Interviewer: The target is a DUF2783 domain-containing protein from Pseudomonadota.

Target sequence: MTDLRRTRNLDDPDIAYEALIAAHDGLSAEESAAFNARLILTLVNHIGDIDVLRQAIAVAALRGDAP

Starting antibody Fv, numbered sequentially along each chain: VH: QVQLVQSGAEVKKPGSSVKVSCKASGGSANILPISWVRQAPGQGLEWMGWILAPFDSANYAQKFQGRVIITADESSNTAYMELNSLKSEDTAVYYCAKPPPPEGGNPFQQPTLAFGIWGQGTMVTVSS VL: DIVLTQTPLSLPVSLGDQASISCRSSQSVVHSNGKTYLHWYLQKPGQSPKLLIYKVSNRASGVPDRFSGSGSGTDFTLKISRVEAEDLGVYFCSQYIGRFPYTFGAGTKLELK

This is the structural model for those sequences.
Amino acid sequence: MTDLRRTRNLDDPDIAYEALIAAHDGLSAEESAAFNARLILTLVNHIGDIDVLRQAIAVAALRGDAP
Amino acid sequence: QVQLVQSGAEVKKPGSSVKVSCKASGGSANILPISWVRQAPGQGLEWMGWILAPFDSANYAQKFQGRVIITADESSNTAYMELNSLKSEDTAVYYCAKPPPPEGGNPFQQPTLAFGIWGQGTMVTVSS
Amino acid sequence: DIVLTQTPLSLPVSLGDQASISCRSSQSVVHSNGKTYLHWYLQKPGQSPKLLIYKVSNRASGVPDRFSGSGSGTDFTLKISRVEAEDLGVYFCSQYIGRFPYTFGAGTKLELK
């Protein structure tokens, strides 16, 4: 896995989205941020590829700010 | 103060297609789902579909399945709705809409699953 | 699909009247997470819809306290304690129970007598 997959890669993306919403239910903003940090690191370890991580960081950094 | 700004009004012939854009602006207006809702003149609101942009995943109301394509470009904070094979019954105002901004800026803490932010609407007129 | 039935379809009022609008769903609109995603919108003439009440009874930001929502299960009500001119327009209820489609009621037009 040398390249980040940016096209649809989940069979049921809506289920994943709702699971994340449910996991944050009842958390404070600070607890939710900590939850996300742990979740990101858990997923990064599963991916196991630093080049994919770097690409994902570049995507995340551009998404709110630039075309 | 997130805003949704839509492309301008269009006049189309039956059988053609239209593509309406919806640009989110005002800082933290990213990654949240965008829905498309239409309103024929003098009629109620009709949900057409939505997109979860980070997953490249769209879902459509069955009435529009096969005719509507909803896409998004996260780098420009812009969603698109394309409606194909236009008929006179498709004459309507087309809105994009999204949940209100979550408290604290975390998109997964959307407490309402409601349309708190609406675009200004795009009139699409289908006539021969 | 979940059908939302609004009554009345037209509600003529005088300014200062109390108004009450009903929304009934064809089945329970309680999400699997235990919350009820039944919302109310106001659309004034020539404008986009505006969220008034979310999750049955919570007022959206900037909505006056003369608006209140209530209900459970399949029966929901929006009340306006004293109608003002700025309250005139069409009211829609909506639901999302965790599966598509997201649906709206047909609307209730609040208008002057």

Designer: Every structure and outcome here is a computer prediction, unconfirmed by experiment.

Interviewer: The first design combines VH Asp56Pro and VL Lys35Trp. Asp56, in CDR-H2, lies against target Thr7 and Arg8 and hydrogen-bonds to the Arg8 backbone. Lys35, in CDR-L1, forms a salt bridge with target Asp25. What happens?

Designer: The pair is predicted to be severely damaging, and no reliable pose emerges. Neither new side chain can reproduce those polar contacts, so either could be responsible.

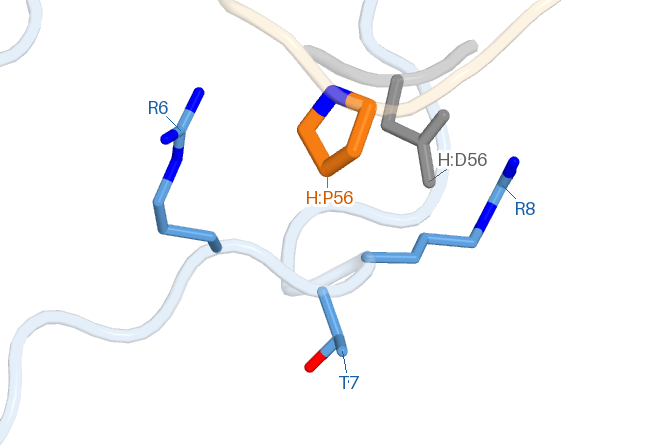
VH Asp56Pro near target Arg6, Thr7 and Arg8, with the old side chain gray, the new one orange and target residues blue. The close-ups each come from a single predicted structure, whose polar contacts are dashed; some don't hold up in repeat predictions, and the text doesn't count them.

Interviewer: What about VH Pro33Glu with VL Lys35Asn? Pro33, in CDR-H1, rests against target Tyr17, and Lys35 pairs with target Asp25.

Designer: This design is less likely to bind, by the model, and its placement is uncertain. Glutamate brings charge to a nonpolar contact while asparagine removes it from a salt bridge, both plausible costs.

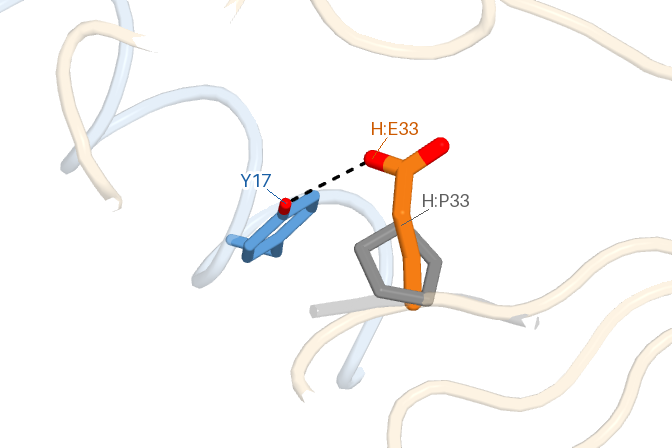
VH Pro33Glu beside target Tyr17.

Interviewer: Next come VH Ser57Thr, Phe108Leu and Gln109Leu. Ser57 touches target Pro13. In CDR-H3, Phe108 sits against target Tyr17, Leu20, Ile21 and His24, while Gln109 meets Ser32 and hydrogen-bonds to the Leu27 backbone.

Designer: Together they are predicted to be damaging, with no dependable pose. Leucine may cover less of that hydrophobic patch than phenylalanine, and its side chain cannot make glutamine's hydrogen bond.

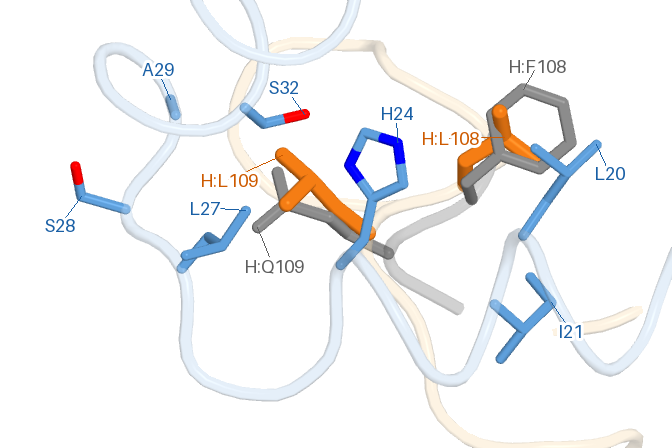
VH Phe108Leu and Gln109Leu with target Leu20, Ile21, His24, Leu27 and Ser32.

Interviewer: And VH Gln109Arg with Pro111Asn? Gln109 contacts target Leu27 and Ser32, while Pro111 has no consistent partner.

Designer: By the model, this design is more likely to bind, and it becomes the running best. Arg109 keeps the bond to the Leu27 backbone and lies along target Ser28, Ala29 and Ser32. Asn111 hydrogen-bonds to target Tyr17 and touches Ile21, and VH Trp50 gains a bond to target Asp14. Arginine's reach and the new amide may both contribute.

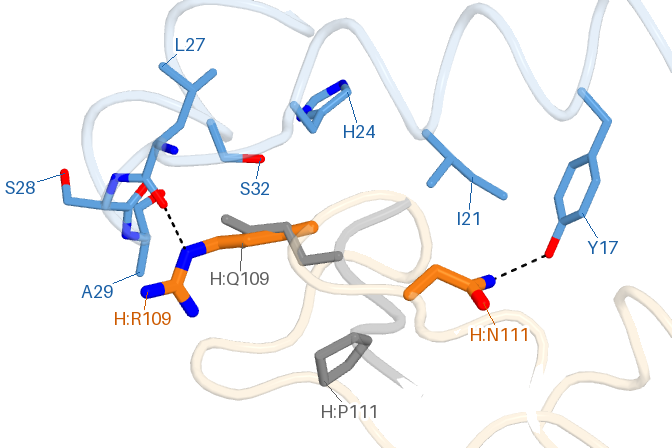
VH Gln109Arg and Pro111Asn with target Tyr17, Ile21, Leu27, Ser28, Ala29 and Ser32.

Interviewer: Onto that go VH Ser57Pro, Asn59Phe and Asn106Ala. Ser57 meets target Pro13, Asn59 hydrogen-bonds to target Asp14, and Asn106 now bonds to target Ser32 and Asn36.

Designer: The combination is predicted to be highly damaging, and the model cannot settle on a pose. Both asparagines lose their hydrogen-bonding groups, and proline may strain CDR-H2, but these effects can't be separated.

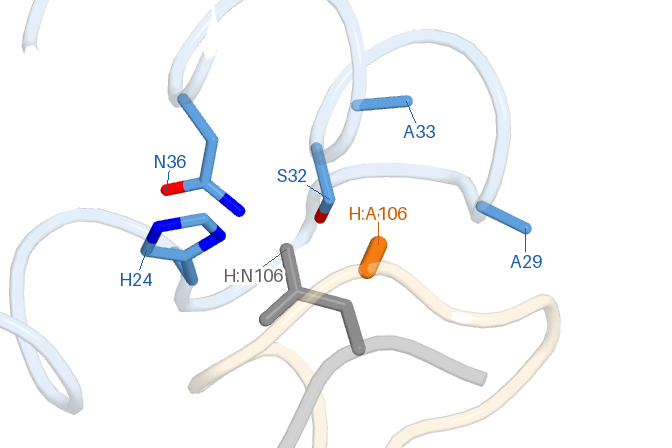
VH Asn106Ala near target His24, Ser32 and Asn36.

Interviewer: Suppose VH Pro33Asn accompanies the reversal Arg109Gln. Pro33 touches target Tyr17, and Arg109 spans target Leu27 to Ser32.

Designer: That is much less likely to bind, by the model, with no trustworthy pose. Glutamine probably gives up arginine's extra reach, and asparagine lacks proline's rigid, nonpolar ring.

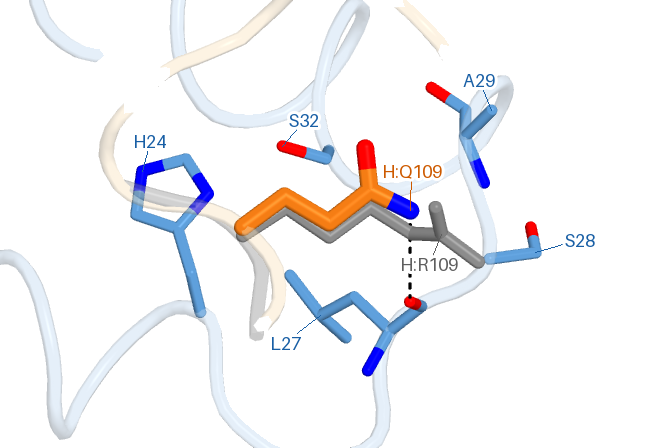
VH Arg109Gln beside target Leu27, Ser28, Ala29 and Ser32.

Interviewer: How do VH Phe55Tyr and Asn59Gly fare? Phe55 nestles against target Leu10, Pro13, Ala16 and Tyr17, and Asn59 bonds to target Asp14.

Designer: They are predicted to be damaging. Tyr55 moves to target Arg6, Gly59 only grazes target Arg8, and VH Trp50 and Leu52 lose contacts with target Asp14. The added hydroxyl may suit the original hydrophobic site poorly, though glycine could also let the loop shift.

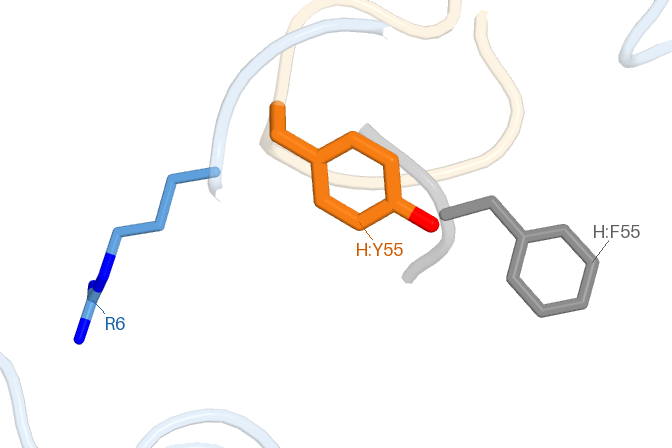
VH Phe55Tyr near target Arg6, with the earlier binder overlaid on the new pose.

Interviewer: Take VH Pro33Asn, Asp56Gly and Phe108Leu. The old residues meet target Tyr17, the Thr7–Arg8 loop and the patch around Leu20, respectively.

Designer: Binding is far less likely, by the model, which finds no convincing arrangement. Three separate contact sites change at once, so the cause is unclear.

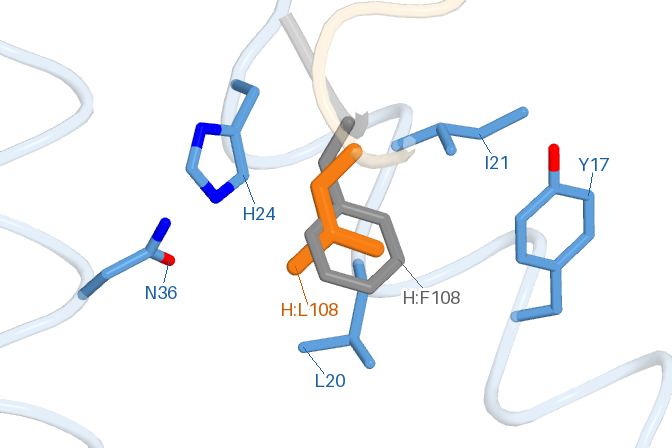
VH Phe108Leu with target Tyr17, Leu20, Ile21 and His24.

Interviewer: What of VH Asn106Ser and Thr112His? Asn106 hydrogen-bonds to target Ser32 and Asn36, while Thr112 makes no lasting contact.

Designer: This pair is predicted to be advantageous and joins the running best. Ser106 keeps both partners, adds target His24, and also bonds to Ser32 through its own backbone. A smaller polar side chain may let the loop sit closer. His112 finds no regular partner, though an indirect effect remains possible.

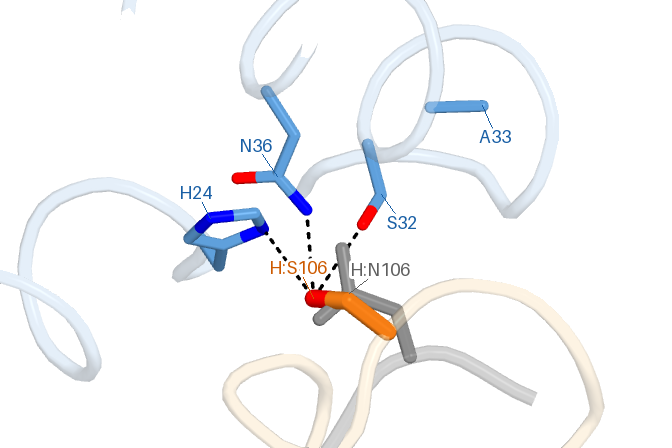
VH Asn106Ser with target His24, Ser32 and Asn36.

Interviewer: Now consider VH Pro107Phe and Leu113Met with VL Arg99Lys. Leu113 lies against target Glu18 and Ile21. Neither Pro107 nor Arg99, in CDR-L3, consistently touches the target.

Designer: A strongly damaging effect is predicted, and the pose is unresolved. Only Leu113 has a direct contact to lose, but the other substitutions could alter loop shape.

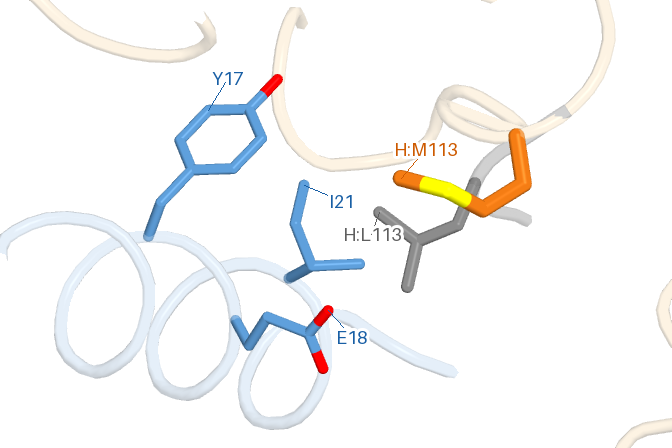
VH Leu113Met near target Tyr17, Glu18 and Ile21.

Interviewer: And if VH Leu113Met and VL Arg99Lys come with VH Asn30Ser instead? Asn30, in CDR-H1, has no regular target partner either.

Designer: Again the design is much less likely to bind, by the model. None of the new residues holds a contact, VH Ser106 loses bonds to target His24 and Ser32, and VH Phe55 leaves target Tyr17. Suspicion falls on the two shared substitutions; perhaps branched leucine braces CDR-H3 better than flexible methionine.

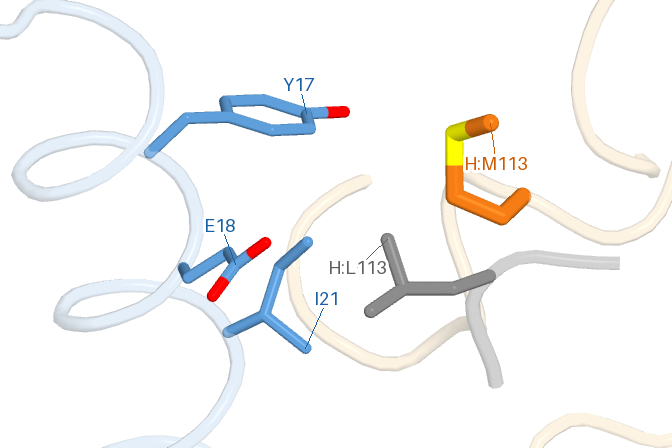
VH Leu113Met with target Tyr17, Glu18 and Ile21.

Interviewer: Another design pairs VH Pro33Leu, at the contact with target Tyr17, with Arg109Gln, at the contact with target Leu27 to Ser32.

Designer: It is predicted to be very damaging and yields no credible pose. Keeping position 33 hydrophobic is not enough here, although the loss of arginine could account for that.

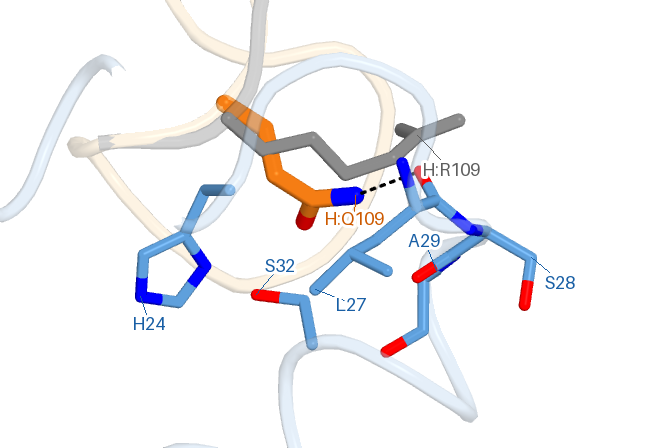
VH Arg109Gln near target His24, Leu27, Ala29 and Ser32.

Interviewer: What follows from VH Phe55Ile, VH Glu103Phe and VL Lys35Thr? Phe55 fills the site by target Leu10 and Pro13, Glu103 just brushes target Ala29, and Lys35 pairs with target Asp25.

Designer: The model rates binding far less likely and cannot place the antibody reliably. Losing the ring at 55, losing the salt bridge or adding bulk to CDR-H3 could each matter.

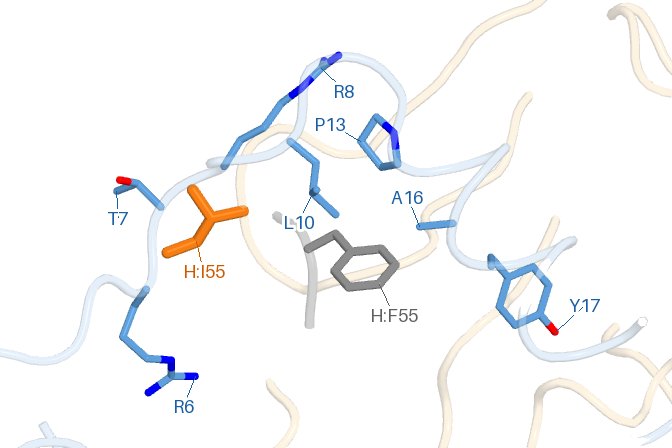
VH Phe55Ile overlaid on the earlier design's pose, near target Leu10, Pro13, Ala16 and Tyr17.

Interviewer: Then there are VH Asp56Thr and Gly104Ile. Asp56 meets target Thr7 and Arg8, and Gly104 skims target Ala29.

Designer: These are predicted to be severely damaging, leaving the pose in doubt. Threonine may not reproduce aspartate's hold on the target loop, and isoleucine could obstruct a turn that needs glycine.

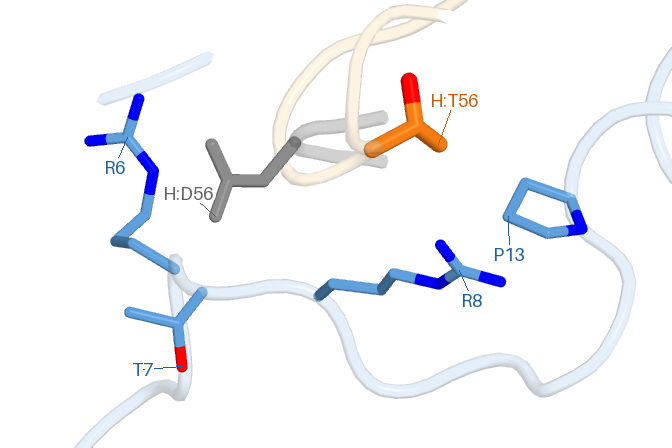
VH Asp56Thr overlaid on the earlier design's pose, near target Arg6, Thr7, Arg8 and Pro13.

Interviewer: How about VH Ser106Asn with Arg109Asn? Ser106 bonds to target His24, Ser32 and Asn36, and Arg109 to the Leu27 backbone.

Designer: By the model, that is less likely to bind. Asn106 keeps His24 and Ser32 but loses Asn36, while Asn109 touches only Ser32, apparently too short to reach Leu27. VH Phe108 and Asn111 also lose target Ile21, and Asn111 its bond to Tyr17, suggesting a wider loosening of CDR-H3.

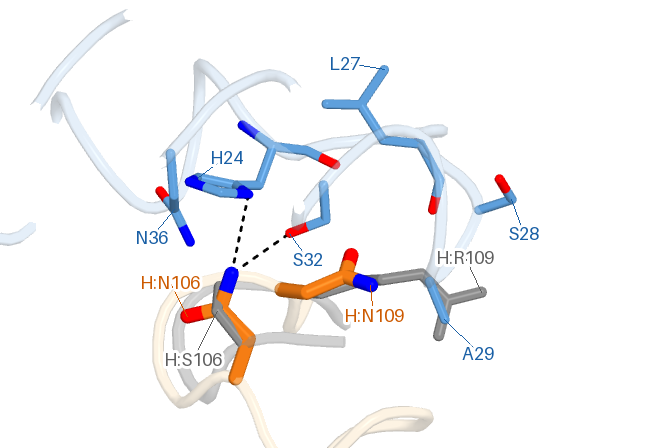
VH Arg109Asn and Ser106Asn with target His24, Leu27, Ser32 and Asn36.

Interviewer: Consider VH Asn59Gly and Pro107Phe with VL Pro101Arg. Asn59 hydrogen-bonds to target Asp14, and neither proline has a stable target contact.

Designer: The set is predicted to be advantageous, so all three enter the running best. Phe107 and VH Leu113 now lie against target Tyr17, while Gly59 and Arg101 have no regular partner. VH Phe55 shifts from target Leu10 and Ala16 to Thr7, and VH Trp50 loses its bond to Asp14. Extra packing around Tyr17 may outweigh the lost bonds. Both VH substitutions appeared in earlier designs that fared worse, so context evidently matters.

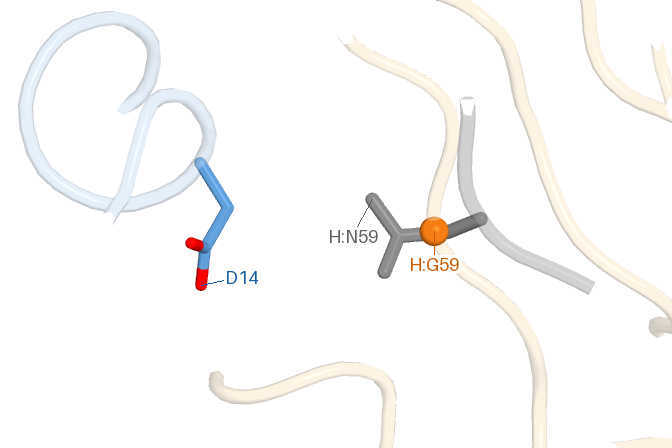
VH Asn59Gly beside target Asp14.

Interviewer: What do VL His31Lys and Tyr96Lys do? His31, in CDR-L1, and Tyr96, in CDR-L3, both hydrogen-bond to target Glu18, and Tyr96 also leans on it.

Designer: They make binding much less likely, by the model, even though both lysines form salt bridges with Glu18. The contacts alone don't explain this. Perhaps the rings give a shaped fit that flexible, crowded positive charges cannot.

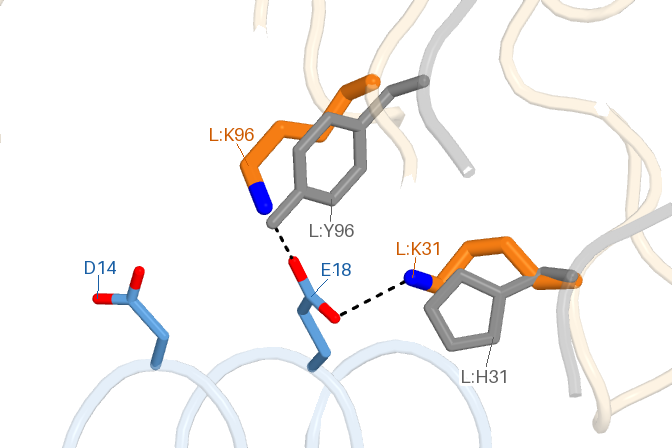
VL Tyr96Lys and His31Lys with target Asp14 and Glu18.

Interviewer: And VH Asp56Asn with Ser106Arg? Asp56 now rests against target Arg8 and bonds to it through its own backbone. Ser106 bonds to target His24, Ser32 and Asn36.

Designer: The prediction is strongly damaging. Asn56 touches only target Thr7 and Arg106 only target Ala29, and a new salt bridge between VH Glu74 and target Arg6 doesn't compensate. Arginine seems too large for serine's niche, and neutralizing Asp56 may weaken its attraction to Arg8.

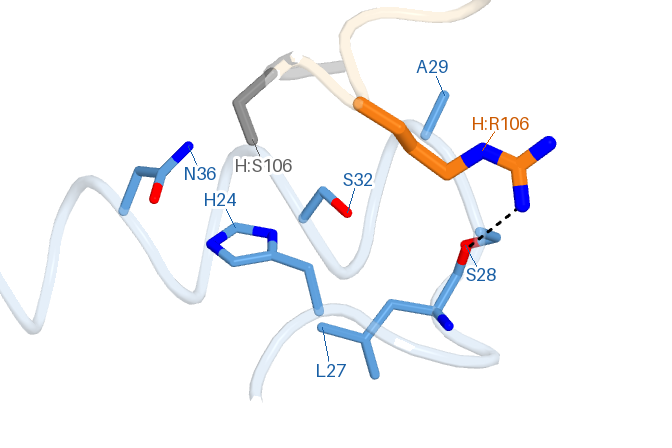
VH Ser106Arg with target His24, Ala29, Ser32 and Asn36.

Interviewer: Which design comes out best overall?

Designer: The one carrying VH Asn59Gly, Asn106Ser, Pro107Phe, Gln109Arg, Pro111Asn and Thr112His, plus VL Pro101Arg. It is far more likely to bind than the starting design, by the model, though confidence in its interface is only moderate.

Its sequences are: VH: QVQLVQSGAEVKKPGSSVKVSCKASGGSANILPISWVRQAPGQGLEWMGWILAPFDSAGYAQKFQGRVIITADESSNTAYMELNSLKSEDTAVYYCAKPPPPEGGSFFRQNHLAFGIWGQGTMVTVSS VL: DIVLTQTPLSLPVSLGDQASISCRSSQSVVHSNGKTYLHWYLQKPGQSPKLLIYKVSNRASGVPDRFSGSGSGTDFTLKISRVEAEDLGVYFCSQYIGRFRYTFGAGTKLELK

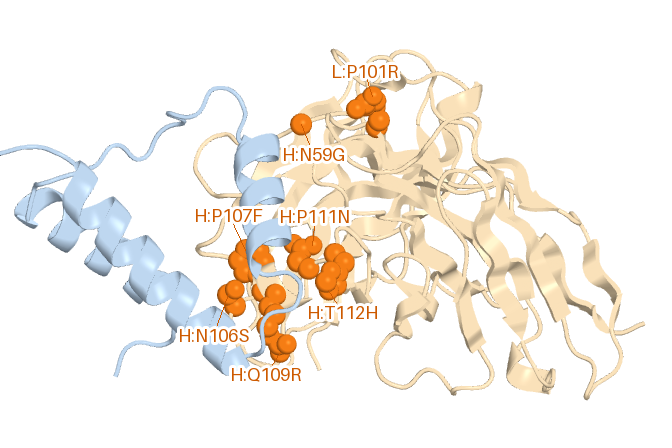
The final complex, with the target pale blue, the binder pale orange and side chains that differ from the start as orange spheres.

Interviewer: So what does this target want from a binder?

Designer: The predictions favor ring-shaped and hydrophobic side chains around target Tyr17, Leu20 and Ile21, supplied by VH Pro33, Trp50, Leu52, Phe107, Phe108 and Leu113, with Asn111 hydrogen-bonding to Tyr17. Nearby, they favor a small polar residue at VH 106 for target His24, Ser32 and Asn36, and a long hydrogen-bond donor, arginine, at VH 109 for the Leu27 backbone. VH Phe55 and Asp56 hold the target's Thr7–Arg8 loop.

The light chain meets the target's acidic residues. VL Lys35 and Lys55 pair with Asp25, VL Arg99 in the final pose pairs with Asp12 and Asp14, and VL His31 and Tyr96 hydrogen-bond to Glu18.

The predictions argue against placing lysines at both of those Glu18 contacts, putting bulk at VH 106, shortening VH 109, or replacing VH Pro33, Phe55, Asp56, Phe108, Leu113 or VL Lys35. Every substitution came with others, so these preferences are inferences from combinations.